The site on Gallibacterium phosphohistidine phosphatase posed a mixed chemical problem. Aromatic and aliphatic side chains lay among carboxylates and exposed loop backbone, so a helical minibinder had to cover nonpolar surface while compensating polar groups for the water they lost. All structures and outcomes described here were model predictions, not experimental results.

Target sequence: MHIFIMRHGEAAFYAASDRERPLTARGQEQAQQQGEWLQQQGWQPDFMLVSPYLRAQQTYQQVCKALNIAENGENWDNLTPYGNAYLVADYLDTLAKDGIKNVLLISHLPLVDDIVQALGVTQAIAFHTATLVEINYTNGKGTLLQIKQPDI

Starting binder: RLSEEELRRMTRAERAAYRARHGNDPDARDLRYYKAFRRALELYRASGGRDERLRGRVEALVEALRRSPEALGQNLARRAERALR

This is the structural model for those sequences.
Amino acid sequence: MHIFIMRHGEAAFYAASDRERPLTARGQEQAQQQGEWLQQQGWQPDFMLVSPYLRAQQTYQQVCKALNIAENGENWDNLTPYGNAYLVADYLDTLAKDGIKNVLLISHLPLVDDIVQALGVTQAIAFHTATLVEINYTNGKGTLLQIKQPDI
Amino acid sequence: RLSEEELRRMTRAERAAYRARHGNDPDARDLRYYKAFRRALELYRASGGRDERLRGRVEALVEALRRSPEALGQNLARRAERALR
């Protein structure tokens, strides 16, 4: 199973709550360009997992637009910044068993670091805003395939 | 249980330890139900669809997921229903 783990794009400093911080114009452009890069790779998700936080939702929307796919991903409250990475790994195991091949997961620091480690990837990864990390996840073992940093 | 703010104040190790001790997490429960469902369905299909006890167990686990108050459990119920088709 191939997994792209994505940190949301750059978000505004202010909002009514942290959950409601929107993407900046730069964050929107980051998400759009990373989605276009995925399109250029010929990659499409079979399954999408997204944090309910506005900045993750907006990143997700830009990626779906660039891929020309429906926004049919699953929101999961455990994908918020301090979610349980072990439950994320357990969920991904159920997807692998169900024959899902390509997963897009959009979340936040520090959780994206914790997920990478829970999948068995030991390399240090710099999650900038909108960073994409590709992992091959087979038989409960993760292998880092690439890191696509945003150009902006 | 703990709020997002309380979890934010903890270290990674402290969060992991807290979650290990609190195995009544509703999402962990619903994932256990789904894993049990997949195993029971696999065994039922291996029986050639003839084991009534396994059929009953499959149906009970799908119903438990349908009754979950959690969004994850509702999503897992829909996945279970697709797997039955």
């Amino acid at each position: 199973m191939h997994i792209f783990i994505m940190r949301h794009g750059e978000a505004a400093f202010y909002a009514a709550s942290d959950r409601e911080r929107p993407l900046t114009a730069r964050g929107q452009e980051q998400a759009q360009q990373q989605g276009e890069w995925l399109q250029q790779q010929g990659w499409q998700p079979d399954f999408m997992l997204v944090s309910p936080y506005l900045r993750a939702q907006q990143t997700y929307q830009q990626v779906c637009k660039a891929l020309n796919i429906a926004e049919n991903g699953e929101n999961w409250d455990n994908l918020t910044p301090y979610g349980n990475a072990y439950l994320v790994a357990d969920y991904l195991d159920t997807l692998a068993k169900d024959g899902i091949k390509n997963v897009l997961l959009i979340s936040h620091l520090p959780l994206v670091d914790d997920i990478v480690q829970a999948l068995g990837v030991t390399q240090a990864i710099a999650f900038h805003t909108a960073t994409l990390v590709e992992i091959n996840y087979t038989n409960g073992k993760g292998t880092l395939l690439q890191i696509k940093q945003p150009d902006i | 249980r703990l709020s997002e703010e309380e979890l934010r104040r903890m270290t990674r190790a402290e969060r992991a330890a807290y979650r290990a001790r609190h195995g009544n997490d509703p999402d962990a429960r619903d994932l256990r139900y789904y894993k049990a469902f997949r195993r029971a369905l696999e065994l039922y299909r291996a029986s050639g669809g003839r084991d009534e006890r396994l059929r009953g167990r499959v149906e009970a686990l799908v119903e438990a997921l349908r009754r979950s108050p959690e969004a994850l459990g509702q999503n897992l119920a829909r996945r279970a229903e697709r797997a039955l088709r």

Each swap was made in the binder and compared with the reference, the best design up to that point.

Round 1 tested R79A in helix 5. The arginine had hydrogen-bonded to target Y91 and T94, rested against L95 and formed a salt bridge with D98. Predicted affinity diminished versus the reference. Alanine made no stable contact, the binder shifted, and its K35 lost packing against target D90 and T94, suggesting that R79 helped to position the wider interface.

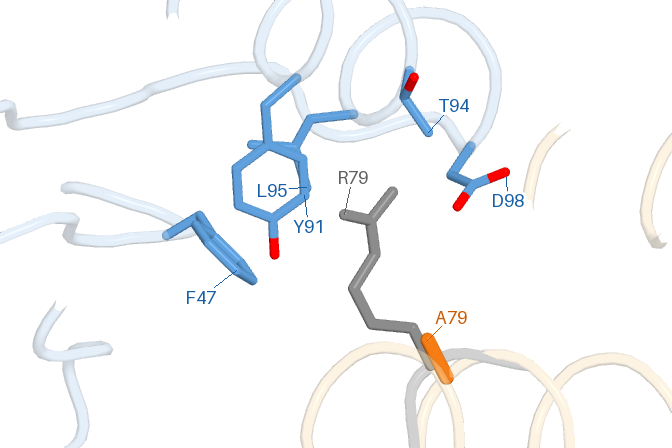
R79A near target F47, Y91, T94, L95 and D98, with the old side chain gray, the new one orange and target residues blue. Here and below, any dashes link polar atoms that lie close in one sampled model; the discussion ignores those that don't recur across predictions.

Round 2 replaced the same arginine and its polar network with a larger aliphatic group, R79L. With this swap, modelled affinity fell sharply. Leucine only grazed target F47, Y91 and L95, the pose moved, and binder K35 lost the same packing. Added hydrocarbon apparently could not replace the polar bonds.

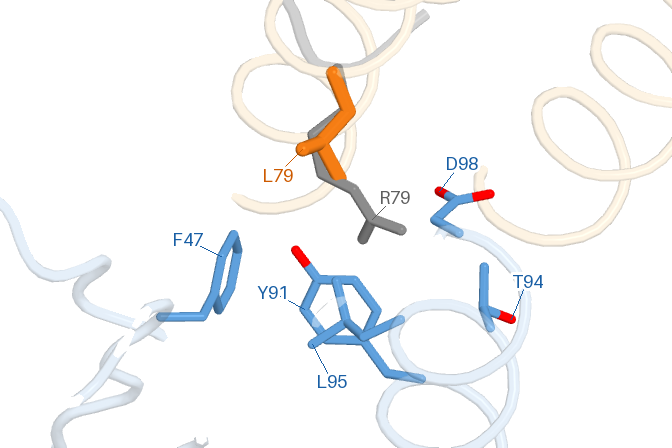
R79L near target F47, Y91, T94, L95 and D98.

Round 3 introduced K35E in helix 3, where lysine had paired with target D90 and lain against T94. The swap was predicted to make the design bind worse. In a displaced pose, glutamate bonded to target T94 and paired with K97, while binder R79 lost its hydrogen bonds to T94. The new ion pair probably did not repay the loss of the old one and this disturbance.

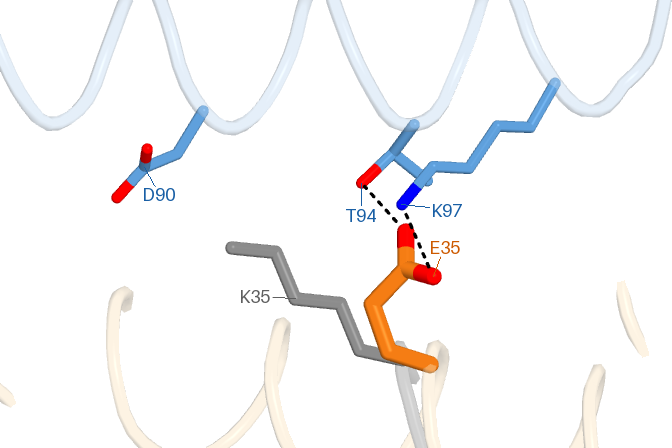
K35E beside target D90, T94 and K97.

Round 4 examined E42F, at a helix 3 glutamate that had formed a salt bridge with target K97. Computed affinity was greatly diminished. Phenylalanine found no lasting partner and the binder moved, so a charge pair seemed to have been surrendered for nothing.

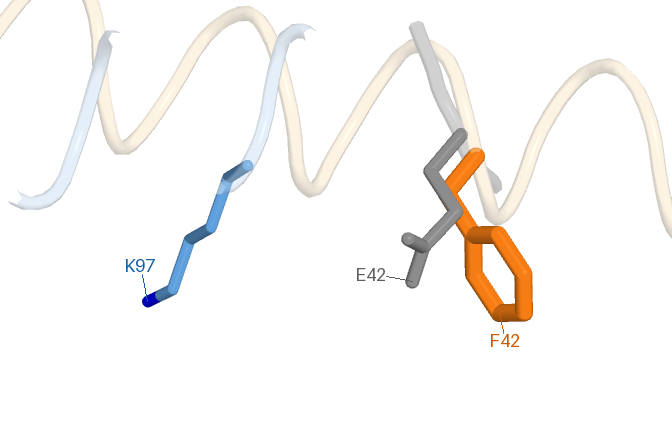
E42F beside target K97.

Round 5 reversed a charge with R79E, at the arginine that engaged target Y91, T94, L95 and D98. Expected affinity dropped steeply. The variant could not be placed reliably on the target; repulsion from D98, on top of the lost arginine bonds, was a plausible cause.

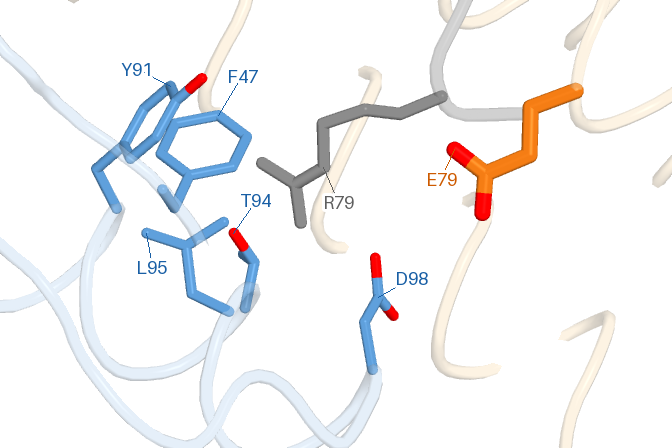
R79E laid onto the earlier design's pose, with target F47, Y91, T94, L95 and D98.

Round 6 tested L72E in helix 5, where leucine had sat against target W76 and Y91. This made the design bind far worse in the prediction. No dependable pose emerged, possibly because burying a carboxylate against two aromatic rings carries a high desolvation cost.

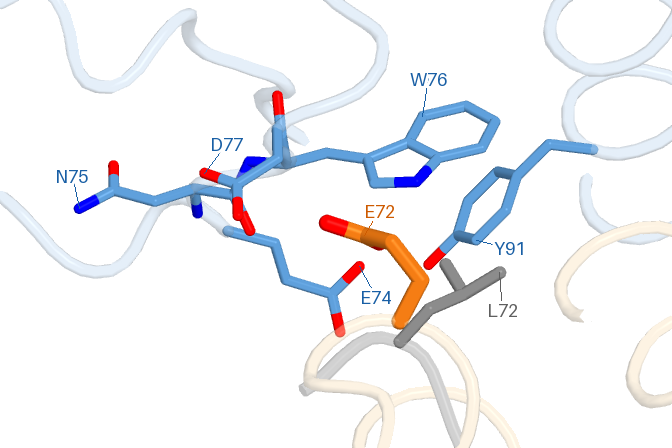
L72E laid onto the earlier design's pose, with target residues including W76 and Y91.

Round 7 made R19I in helix 2. The arginine had hydrogen-bonded to the backbone of target Y82 and G83 and touched N84. Predicted affinity was lower than that of the reference, still the starting design. Isoleucine kept only the N84 contact, the pose shifted, and binder K35 and R79 lost contacts. The branched chain probably offered too little packing to offset the missing bonds.

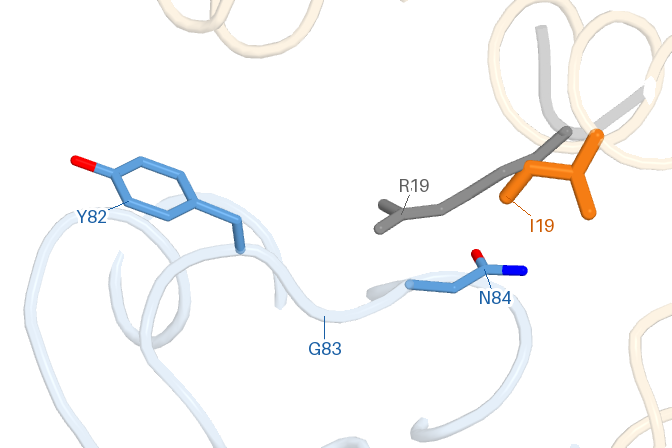
R19I beside target Y82, G83 and N84.

Round 8 introduced D27W in helix 3, where aspartate had hydrogen-bonded to target W76. With this swap, modelled affinity climbed, and the variant became the reference. Tryptophan lay against target W76, D77, N78 and L87, while binder L31 gained contact with target D90 and binder R38 bonded to the target backbone at K97. The broad indole likely covered surface beyond the reach of aspartate.

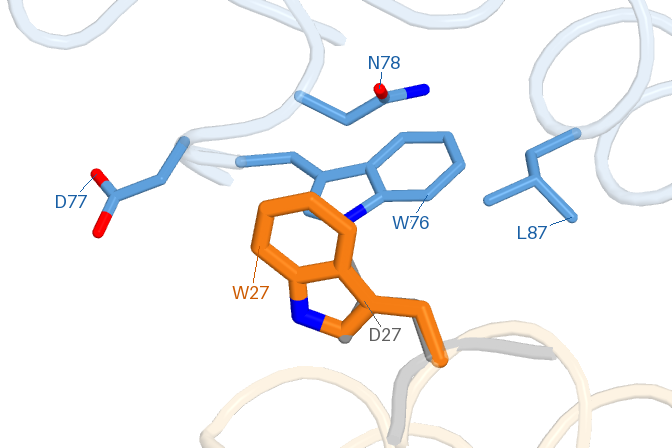
D27W among target W76, D77, N78 and L87.

Round 9 added R38M to the D27W design. This helix 3 arginine had paired with target D98 and bonded to the K97 backbone. The swap was predicted to make binding much weaker. Methionine merely rested on K97, which suggested that this position needed charge and hydrogen-bond donors as well as length.

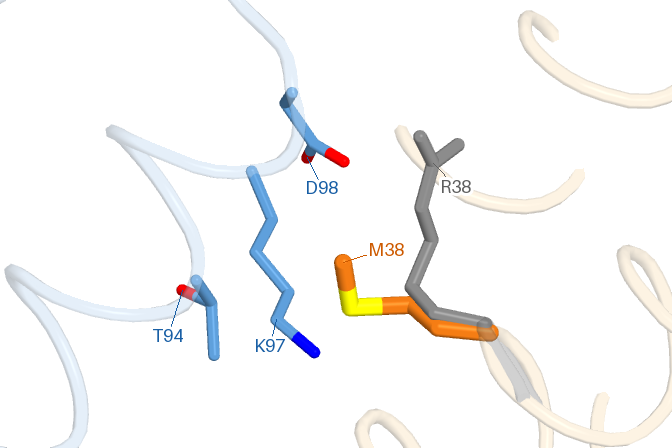
R38M beside target T94, K97 and D98.

Round 10 repeated R79L in the new reference, where arginine still contacted target Y91, T94, L95 and D98. Computed affinity was again greatly diminished. Leucine only brushed L95 and D98, and binder K35 and R38 each lost a contact. The tryptophan at binder position 27 evidently had not made the arginine dispensable.

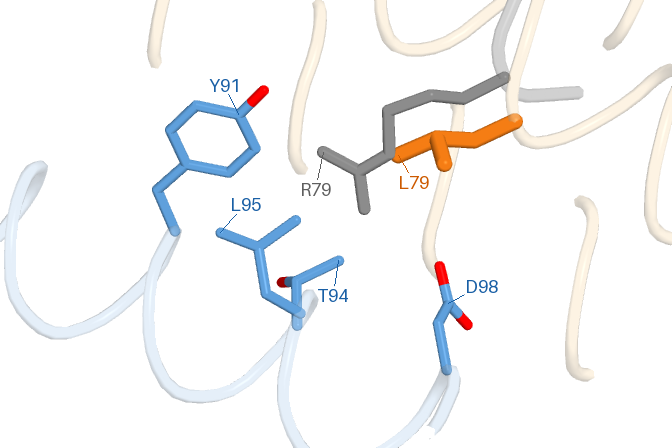
R79L near target Y91, T94, L95 and D98.

Round 11 tested W27M, replacing the indole that spanned target W76, D77, N78 and L87. Expected affinity declined. Methionine reached only W76 and N78. Binder A16 and A17 gained contact with target Y86, but binder E4 let go of target T80 and Y82. A slimmer, flexible chain probably covered the patch less well, although the distant losses may also have contributed.

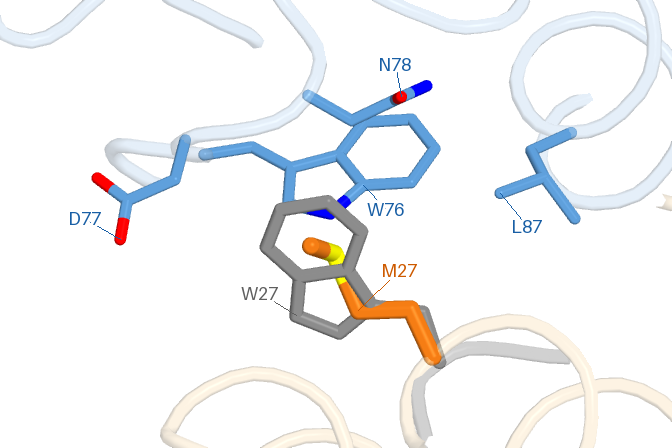
W27M among target W76, D77, N78 and L87.

Round 12 examined R19F, at the arginine that bonded to the backbone of target Y82 and G83 and touched N84. The swap was predicted to make the design bind better, and it joined D27W in the reference. Phenylalanine settled against target G83, N84 and Y86, although binder L31 and K35 lost packing against target D90. Unlike isoleucine, the flat ring apparently covered enough surface to outweigh the forfeited hydrogen bonds.

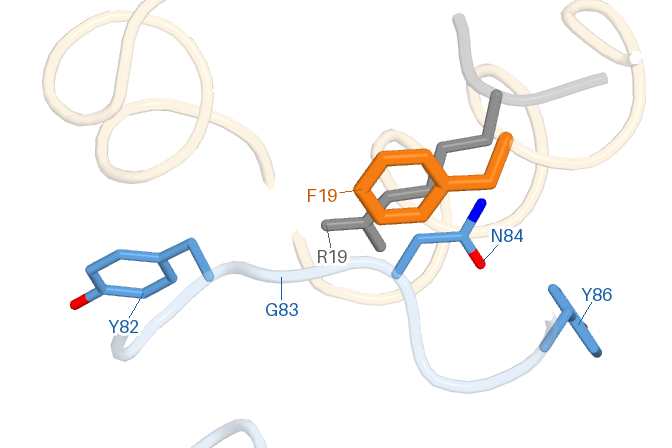
R19F beside target Y82, G83, N84 and Y86.

Round 13 made E4L in helix 1. The glutamate had hydrogen-bonded to target T80 and the Y82 backbone and lain against that tyrosine. Predicted affinity was far below that of the reference. Leucine scarcely reached target Y53 and T80, and binder L7 lost contact with Y82. The carboxylate had likely tethered this helix to the target loop.

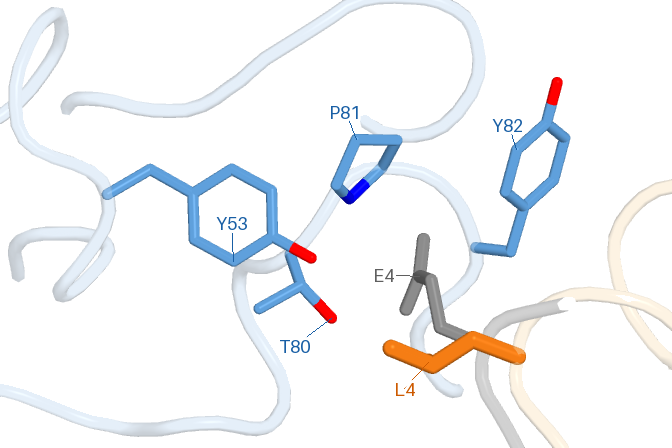
E4L near target Y53, T80, P81 and Y82.

Round 14 introduced K35W, at the lysine that paired with target D90 and touched T94. Modelled affinity plunged, and the binder's placement became uncertain. Loss of the salt bridge, shared with K35E, was a likely cause, perhaps compounded by crowding from the indole.

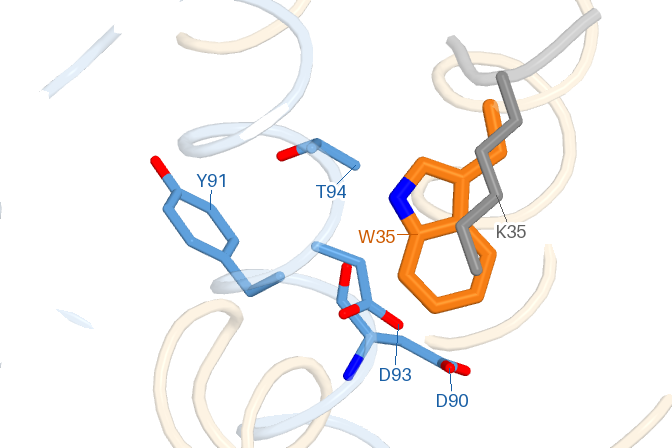
K35W laid onto the earlier design's pose, with target D90, Y91, D93 and T94.

Round 15 tested R79M, at the arginine that bonded to target Y91 and T94 and paired with D98. The design was computed to bind much worse. Methionine packed against L95 and D98 without polar bonds, and binder N75 lost its hold on target E74. Every replacement here thus pointed to a need for the guanidinium group, though the contacts did not explain why alanine had cost less than the others.

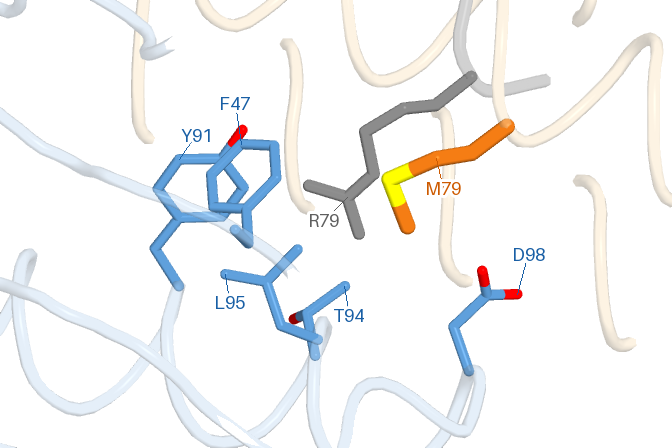
R79M near target F47, Y91, T94, L95 and D98.

Round 16 examined L31A in helix 3, where leucine had rested against target Y91. Predicted affinity was greatly diminished. No reliable pose was obtained; shortening the side chain may have left a gap in the nonpolar centre of the interface.

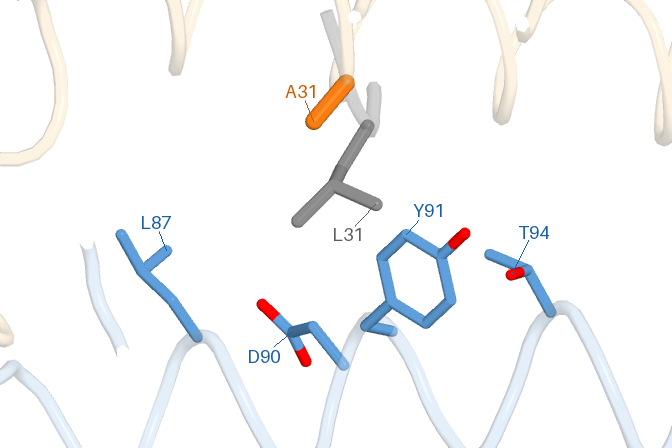
L31A laid onto the earlier design's pose, with target L87, D90, Y91 and T94.

The best design overall carried D27W and R19F. It was predicted to bind better than the starting design, and its interface was modelled with confidence.

Final binder: RLSEEELRRMTRAERAAYFARHGNDPWARDLRYYKAFRRALELYRASGGRDERLRGRVEALVEALRRSPEALGQNLARRAERALR

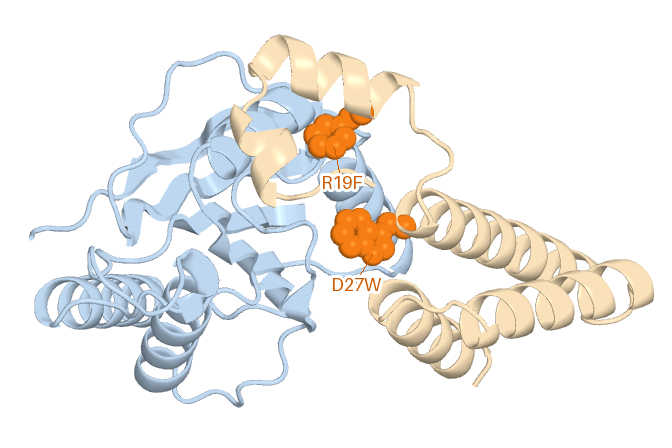
The whole final complex, with the target pale blue, the binder pale orange and the side chains introduced by R19F and D27W as orange spheres.

The predictions favored a binder that combined broad nonpolar contacts with specific polar anchors. Aromatic rings did best at binder position 27, over target W76, D77, N78 and L87, and at position 19, over target G83, N84 and Y86. Leucine suited binder positions 31 and 72, both against target Y91 and the latter also against W76. The acidic face of the target helix called for basic partners: binder K35 for D90, and binder R38 and R79 for D98, with R79 also bonding to target Y91 and T94. Glutamate was preferred at binder position 4, by target T80 and Y82, and at position 42, although its salt bridge to target K97 was not among the final contacts.

The predictions disfavored reversing the charge at binder position 35 or 79, placing a carboxylate at 72, shrinking 31, and exchanging the polar anchors for hydrophobic side chains. Giving up a polar bond was favored only where an aromatic ring gained a wider patch of target surface in return.